Interviewer: The starting design is a nanobody against an archaeal Lrp/AsnC family transcriptional regulator, possibly just one domain of it.

Target: MMVMVNEGRIVENATGPVVTAMVHLKADTEKIENISSSLSGLNFVEDIYLVTGNWDMILKVRFPDVNQMRNFLVKDLRKIEGVKDTYTSMVISIFKDRGVKFQ

Starting nanobody: QVQLQESGGGLVQAGGSLRLSCAASGNIFSLNLLGWYRQAPGKEREFVASIGTLGSTDYADSVKGRFTISRDNAKNTVYLQMNSLKPEDTAVYYCAVLNVDDSGEIDIAEYWGQGTQVTVSS

A model of the two together, with the target as the first chain:
Amino acid sequence: MMVMVNEGRIVENATGPVVTAMVHLKADTEKIENISSSLSGLNFVEDIYLVTGNWDMILKVRFPDVNQMRNFLVKDLRKIEGVKDTYTSMVISIFKDRGVKFQ
Amino acid sequence: QVQLQESGGGLVQAGGSLRLSCAASGNIFSLNLLGWYRQAPGKEREFVASIGTLGSTDYADSVKGRFTISRDNAKNTVYLQMNSLKPEDTAVYYCAVLNVDDSGEIDIAEYWGQGTQVTVSS
């Protein structure tokens, strides 16, 4: 359990603010649909994007805590067929999300 | 808070099989890394197997090919199928909620079951 540095907020857990991250994937082009299908049924994968540039896909993930997120990223995500590499940026603060402004 | 309850232990002859179960209470089961450890008399508790949220598994070399970990998220239960049992498998088996550290090594979590005795006679 981690206290997040976010003015006026306490470390989120089951009922509070959650841990959010942007996860970038390098993926085999032929496996994009397989990767998307593997991830789409998971509640904690909020968004899945196919993108241009140096990475192939971006996920927005939300977990009750950092430990659960780390377990997924380390033990599960990299083992999906076609996932070659990952890079994760932890979200420190949310200013606007899904069209809704946060302070 | 998570509570873990193991069952399925007992006495079995070498070459036999047992299936251990671990029922979890609480709502974090489907998101956690779960596993089994064991402790023989006079020895340190040792890793047996783990299973991730998407079903990815790891096993200790000493049990690979003989033991299978699985999970049923609808029942909040993790299982350990133990085949081809040997006297050296004799131990108390513990279910655990596990976490990894930043390097990806398993770091034992604060939630443990009470343990179930497995005894393998020669």
């Amino acid at each position: 359990m981690m206290v997040m540095v976010n003015e006026g907020r306490i470390v989120e857990n089951a009922t509070g603010p959650v841990v959010t991250a942007m996860v970038h994937l390098k993926a085999d082009t032929e496996k994009i649909e397989n990767i998307s299908s593997s991830l789409s049924g998971l509640n904690f994968v909020e968004d899945i994007y196919l993108v241009t540039g140096n990475w192939d896909m971006i996920l927005k993930v939300r977990f009750p805590d950092v430990n659960q997120m780390r377990n997924f990223l380390v033990k599960d995500l990299r083992k999906i067929e076609g996932v070659k590499d990952t890079y994760t940026s932890m979200v420190i603060s949310i200013f606007k999300d899904r069209g809704v402004k946060f302070q | 808070q998570v509570q873990l309850q193991e069952s399925g232990g007992g006495l079995v002859q070498a070459g036999g099989s047992l299936r251990l179960s671990c029922a979890a209470s609480g709502n974090i089961f489907s998101l956690n890394l779960l596993g089994w450890y064991r402790q023989a008399p006079g020895k340190e508790r040792e890793f047996v197997a783990s299973i991730g949220t998407l079903g990815s598994t790891d096993y200790a070399d000493s049990v690979k090919g003989r033991f299978t970990i699985s999970r049923d998220n609808a029942k909040n239960t993790v299982y350990l199928q133990m085949n081809s049992l040997k006297p050296e498998d004799t131990a108390v088996y513990y279910c655990a909620v596990l976490n990894v550290d930043d390097s990806g090594e398993i770091d034992i979590a604060e939630y443990w079951g009470q343990g179930t005795q497995v005894t393998v006679s020669s």

How does it sit?

Designer: It has no dependable placement on the target. Nothing here has been made or assayed, so every structure and binding effect is a prediction. Residues are numbered sequentially along each chain, without an antibody numbering scheme.

Interviewer: The first trial changes the nanobody's CDR2 loop: leucine 54 to arginine and aspartate 58 to glutamate. What happens?

Designer: The variant underperforms in silico. Neither version settles on the target, so contacts cannot explain the difference. The starting design remains the current lead.

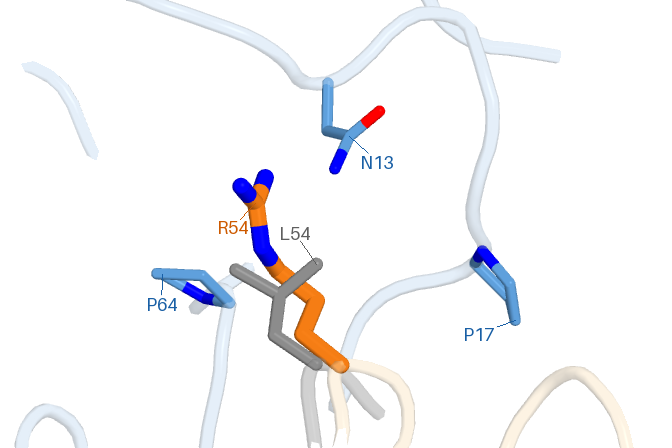
Leucine 54 to arginine near target Asn13, Pro17 and Pro64, with the old binder overlaid on the new pose, the old side chain gray, the new one orange and target residues blue. The close-ups each come from a single predicted structure, whose polar contacts are dashed; the discussion ignores those that don't recur across predictions.

Interviewer: What about threonine 53 to valine in CDR2, with leucine 98 to isoleucine in CDR3?

Designer: That brings a large predicted gain and becomes the current lead. A defined pose appears: Val53 rests against target Phe44 and Phe72, its backbone hydrogen-bonding to target Asp76, while the Ile98 backbone bonds to target Asn71. Valine replaces threonine's hydroxyl with a methyl, which plausibly suits those aromatic rings, though either mutation could be responsible.

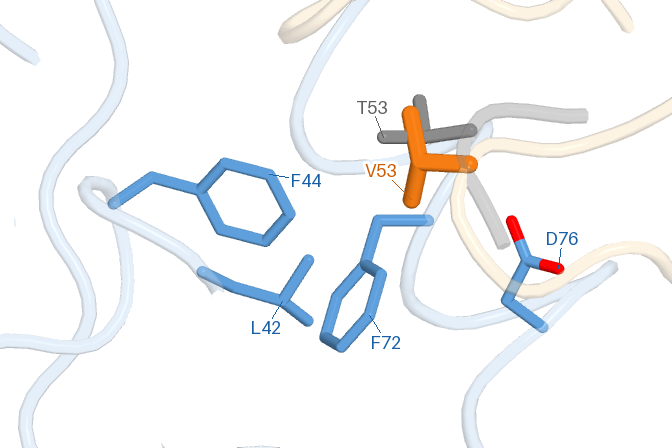
Threonine 53 to valine, with target Leu42, Phe44, Phe72 and Asp76.

Interviewer: Next, glycine 52 to alanine in CDR2 and asparagine 99 to serine in CDR3?

Designer: This pair is predicted to bind more weakly. Asn99 lies against target Asn67 and hydrogen-bonds to target Asn71, whereas the shorter serine only grazes Asn71. Ala52 meets target Lys75, but binder residues 53 and 54 lose target Phe72. Despite a new bond from binder Glu110 to target Asn67, the fit seems poorer.

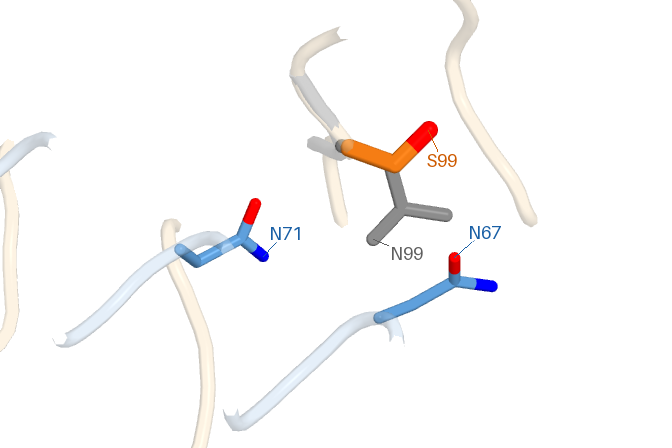
Asparagine 99 to serine, with target Asn67 and Asn71.

Interviewer: And leucine 33 to aspartate in CDR1, with leucine 54 to methionine and isoleucine 98 to glutamine?

Designer: The predicted loss is large, and the pose becomes unreliable. In the current lead, Leu33 leans on target Asn71 and Lys75, while Leu54 nestles among target Leu42, Phe72, Asp76 and Ile80. Burying a charge at 33 could be costly, but the three mutations cannot be separated.

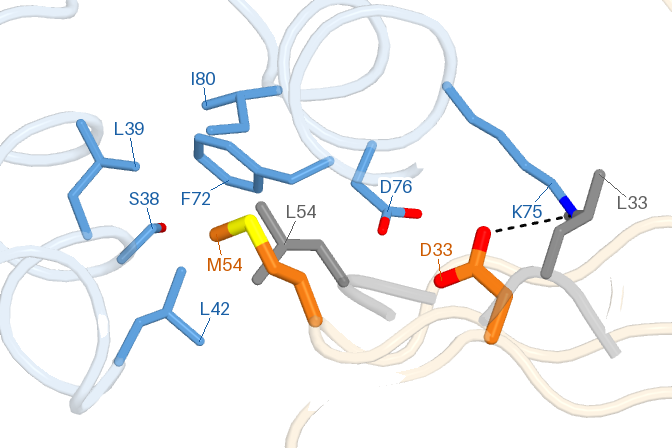
Leucine 54 to methionine and leucine 33 to aspartate, with target residues including Leu42, Phe72 and Lys75.

Interviewer: How about serine 30 to methionine in CDR1 and leucine 54 to threonine?

Designer: They underperform in silico. Thr54 hydrogen-bonds to target Asp76 but gives up target Leu42, Phe72 and Ile80, and Met30, like the serine, only brushes the surface. The added polar contact probably cannot replace leucine's hydrophobic ones.

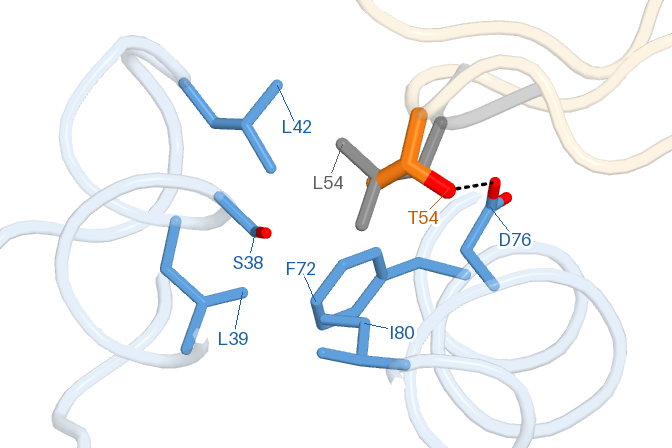
Leucine 54 to threonine, with target residues including Leu42, Phe72, Asp76 and Ile80.

Interviewer: What comes of aspartate 58 to tyrosine, with aspartate 102 to glutamine in CDR3?

Designer: A large predicted loss, with no trustworthy pose. Binder Asp58 forms a salt bridge with target Lys75, and binder Asp102 with target Arg70. Neutralizing both likely removes attraction to this positively charged helix.

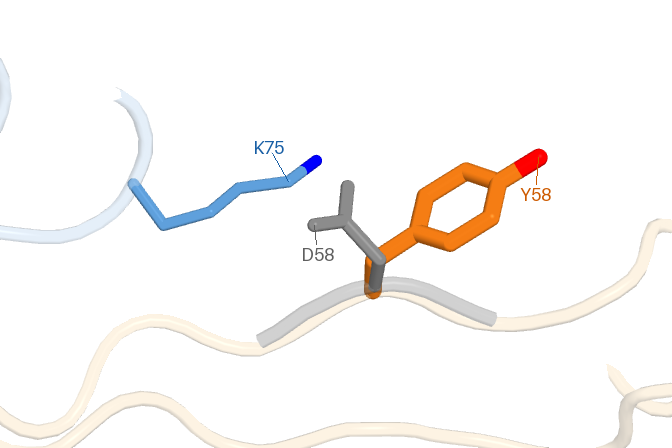
Aspartate 58 to tyrosine beside target Lys75, with the variant overlaid on the earlier pose.

Interviewer: Then leucine 31 to isoleucine in CDR1, with isoleucine 108 to serine and glutamate 110 to valine in CDR3?

Designer: This variant is predicted to bind more tightly, and all three mutations carry forward. Ile31 keeps leucine's contacts with target Phe44 and Pro64 and adds target Phe63 and Gln68, although binder Val100 eases off target Asn71. Positions 108 and 110 make no lasting contact before or after. Isoleucine's branching may fit better, but its contribution is not isolated.

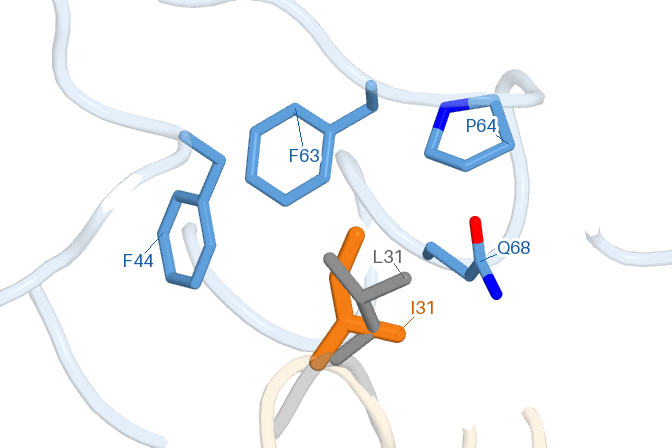
Leucine 31 to isoleucine, with target Phe44, Phe63, Pro64 and Gln68 and the old binder overlaid on the new pose.

Interviewer: Staying in CDR3, aspartate 107 to threonine and tyrosine 111 to methionine?

Designer: The pair outperforms in silico and joins the current lead. Neither position consistently touches the target in either version, so the contacts leave this unexplained.

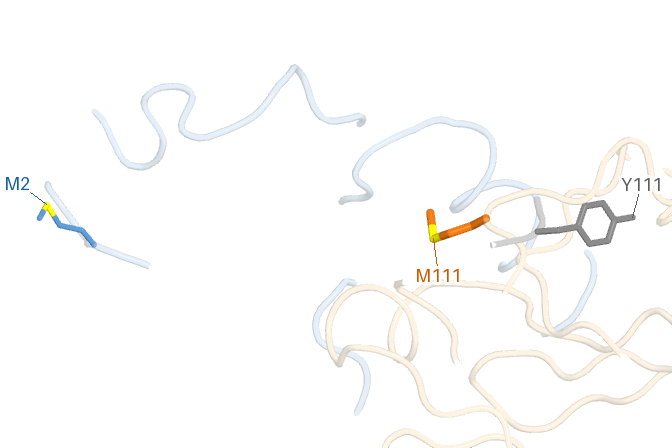
Tyrosine 111 to methionine, with target Met2.

Interviewer: How do valine 53 to leucine and asparagine 99 to glutamine fare?

Designer: They are predicted to bind far more weakly. Gln99 preserves asparagine's contacts, and Leu53 keeps target Phe44 while also pressing against target Asp76. However, binder Leu54 loses target Phe72. The longer side chain at 53 may displace its neighbor, though that seems a small change for such a drop.

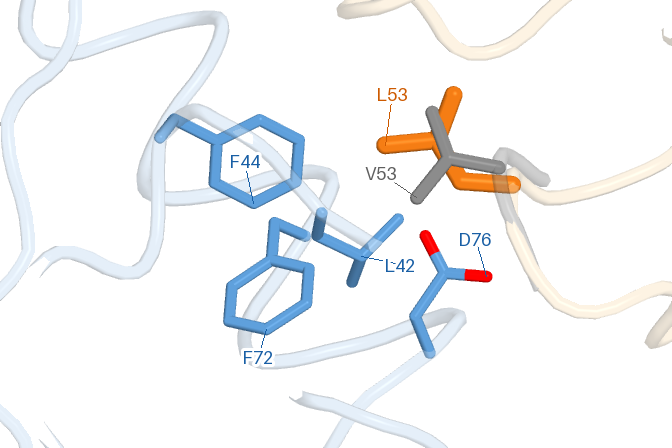
Valine 53 to leucine, with target Leu42, Phe44, Phe72 and Asp76.

Interviewer: Suppose aspartate 58 to tyrosine comes with asparagine 99 to histidine?

Designer: That gives a predicted loss, though the pose holds. Tyr58 trades the salt bridge for contact with target Lys75 and Lys79 and a hydrogen bond to the Lys75 backbone. His99 stays against target Asn67 but loses the bond to target Asn71. New bonds from binder Ser56 to target Asp76 apparently do not compensate.

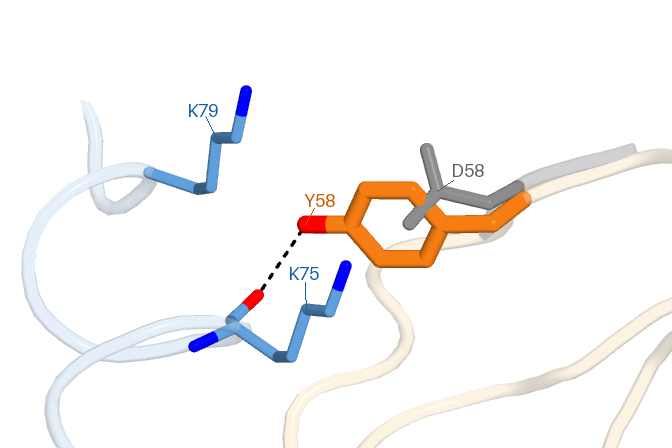
Aspartate 58 to tyrosine, with target Lys75 and Lys79.

Interviewer: And aspartate 58 to glycine, with aspartate 101 to leucine in CDR3?

Designer: The variant underperforms badly in silico, with no settled placement. Glycine cannot form the salt bridge to target Lys75. Asp101 only skims target Arg70 and Val74, but its charge may still help near that arginine.

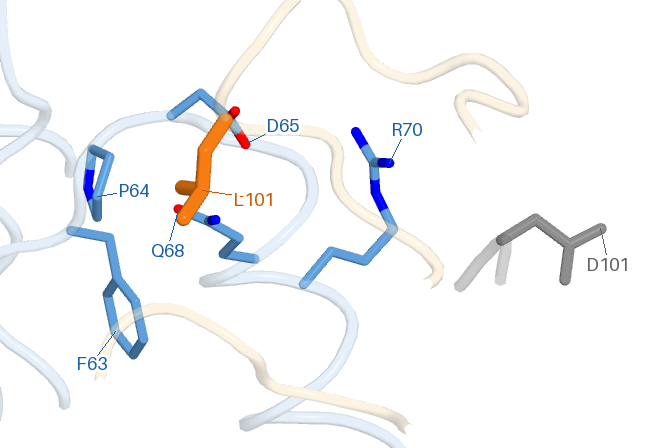
Aspartate 101 to leucine, overlaid on the earlier pose, with target residues including Gln68 and Arg70.

Interviewer: What if valine 53 to threonine and methionine 111 to tyrosine restore two original residues?

Designer: A large predicted loss follows. Thr53 keeps the backbone bond to target Asp76 but leaves target Phe44, and binder Ile31 loses target Phe44, Pro64 and Gln68, although new hydrogen bonds form elsewhere. This suggests that residues 31 and 53 work as one hydrophobic cluster. Tyr111 makes no lasting contact but may share the responsibility.

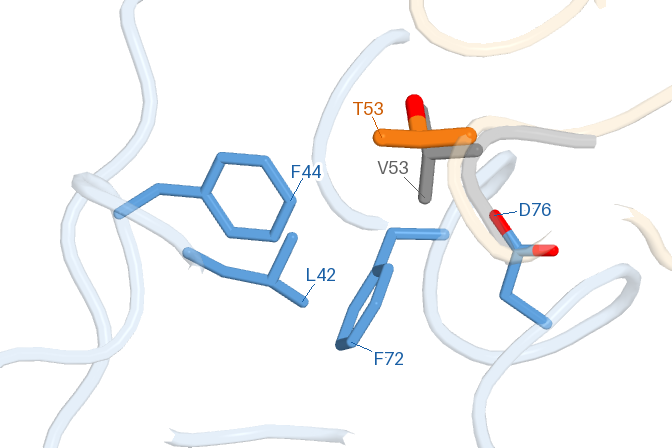
Valine 53 to threonine, with target Leu42, Phe44, Phe72 and Asp76.

Interviewer: Now leucine 54 to asparagine, with valine 100 to serine and glycine 104 to glutamate in CDR3?

Designer: Predicted binding is much weaker, and the pose is uncertain. Val100 normally lies against target Asn71, Val74 and Lys75, and the Gly104 backbone bonds to that lysine. Polar residues at 54 and 100 probably sacrifice hydrophobic contact, while a side chain at 104 might disturb the loop.

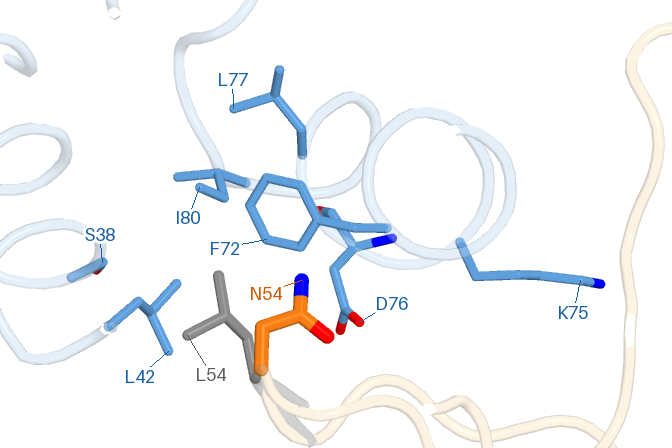
Leucine 54 to asparagine, overlaid on the earlier pose, with target residues including Leu42, Phe72 and Ile80.

Interviewer: What about leucine 33 to isoleucine, leucine 54 to glutamate and serine 56 to threonine?

Designer: Together they cause a large predicted loss and leave no credible pose. Glu54 would put a negative charge in a greasy pocket beside target Asp76, making it the likeliest cause. The subtler mutations could also disturb Leu33's contacts or Ser56's hydrogen bond to the target Lys75 backbone.

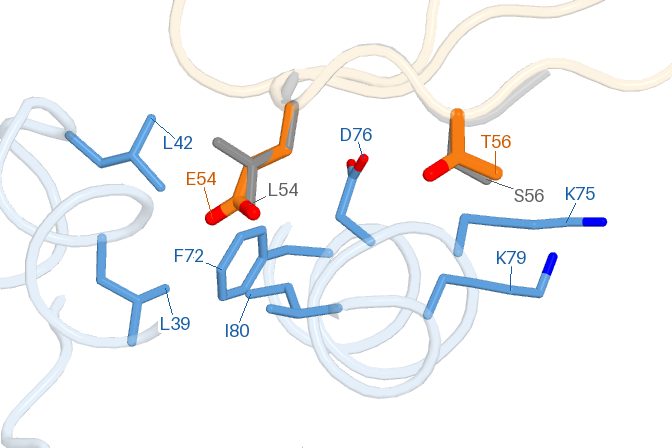
Leucine 54 to glutamate and serine 56 to threonine, overlaid on the earlier pose, with target residues including Phe72, Lys75 and Asp76.

Interviewer: And isoleucine 31 to threonine, aspartate 58 to tyrosine and glycine 104 to aspartate?

Designer: This set falls far behind in silico, without a reliable pose. Threonine offers less hydrophobic surface to target Phe44 and Pro64, and the other mutations alter both residues that reach target Lys75 from positions 58 and 104. Tyr58 has kept a pose before, so it is probably not the sole cause.

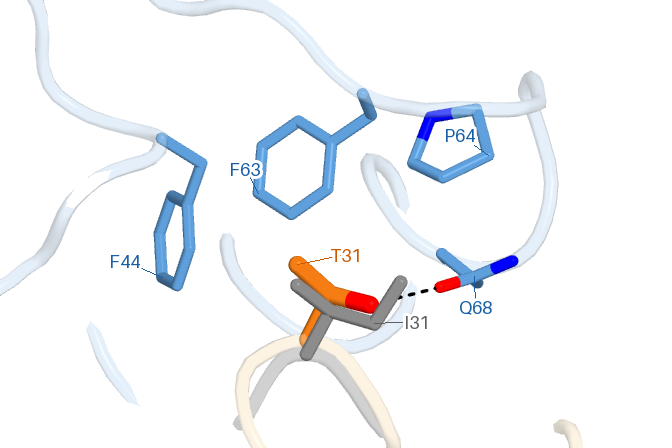
Isoleucine 31 to threonine, with target Phe44, Phe63, Pro64 and Gln68.

Interviewer: How does leucine 54 to methionine do alongside asparagine 99 to glutamine?

Designer: It is predicted to bind more weakly. Met54 retains leucine's contacts and extends to target Ser38 and Leu39, but this time Gln99 loses the hydrogen bond to target Asn71. That missing bond, or methionine's flexibility, may outweigh the wider contact.

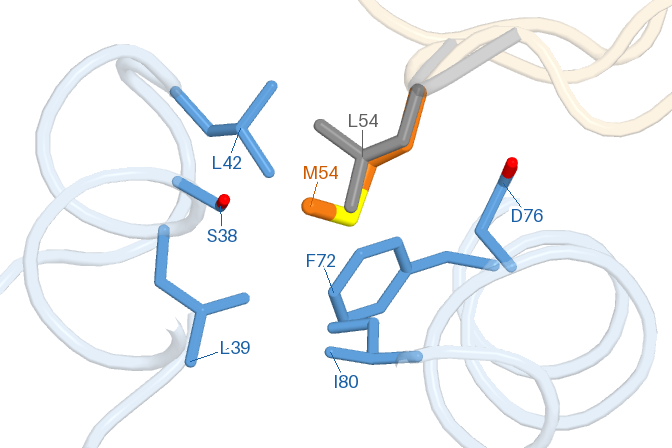
Leucine 54 to methionine, with target Ser38, Leu39, Leu42, Phe72, Asp76 and Ile80.

Interviewer: And glycine 52 to lysine with serine 56 to proline?

Designer: The predicted loss is large, and no clear pose survives. Gly52 sits just at the edge of target Asp76, where lysine may be too bulky and could repel target Lys75. Proline lacks serine's hydroxyl for bonding to the Lys75 backbone and may distort CDR2.

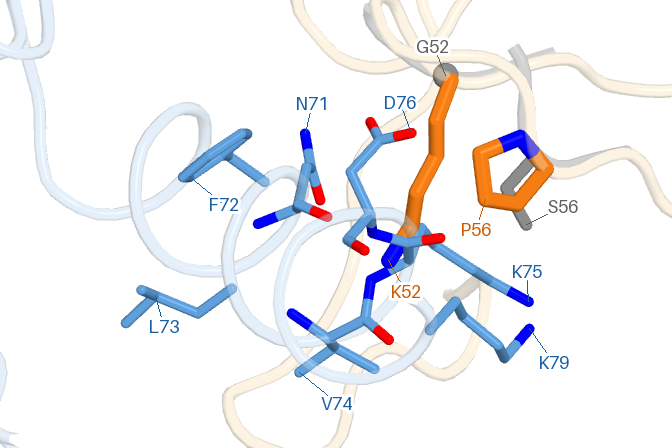
Serine 56 to proline and glycine 52 to lysine, overlaid on the earlier pose, with target residues including Lys75 and Asp76.

Interviewer: Which design comes out best overall?

Designer: The one from trial 8, combining Ile31, Val53, Ile98, Thr107, Ser108, Val110 and Met111. It far outperforms the start in silico, though confidence in its interface is only moderate.

Final nanobody: QVQLQESGGGLVQAGGSLRLSCAASGNIFSINLLGWYRQAPGKEREFVASIGVLGSTDYADSVKGRFTISRDNAKNTVYLQMNSLKPEDTAVYYCAVINVDDSGEITSAVMWGQGTQVTVSS

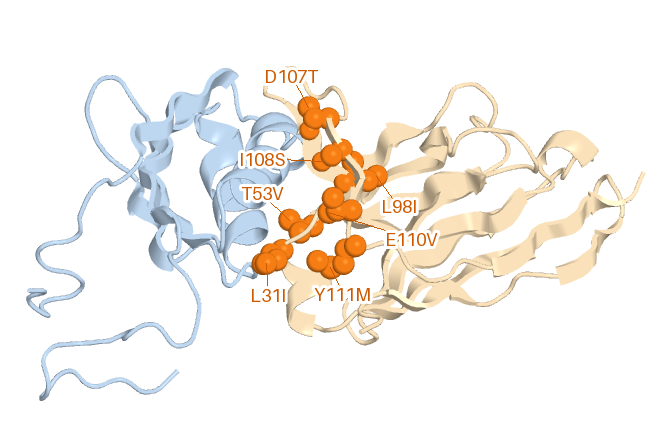
The final complex, with the target pale blue, the binder pale orange and side chains that differ from the start as orange spheres.

Interviewer: So what does this target want from a binder?

Designer: The predictions favor a hydrophobic cluster beside a polar grip on a helix. The cluster uses binder Ile31 and Val53 against target Phe44, and binder Leu54 among target Leu42, Phe72 and Ile80. Along the helix, binder Leu33 and Val100 supply nonpolar contact, Asn99 and Ser56 hydrogen-bond to target Asn71 and Lys75, and binder Asp58 and Asp102 pair with target Lys75 and Arg70. Binder backbone bonds to target Asn71, Lys75 and Asp76 complete the grip.

They disfavor polar or charged replacements in the cluster, extra length at binder position 53, removal of those aspartates, and replacement of Asn99 or the glycines at 52 and 104. Because every trial combines mutations, each single-position preference remains an inference.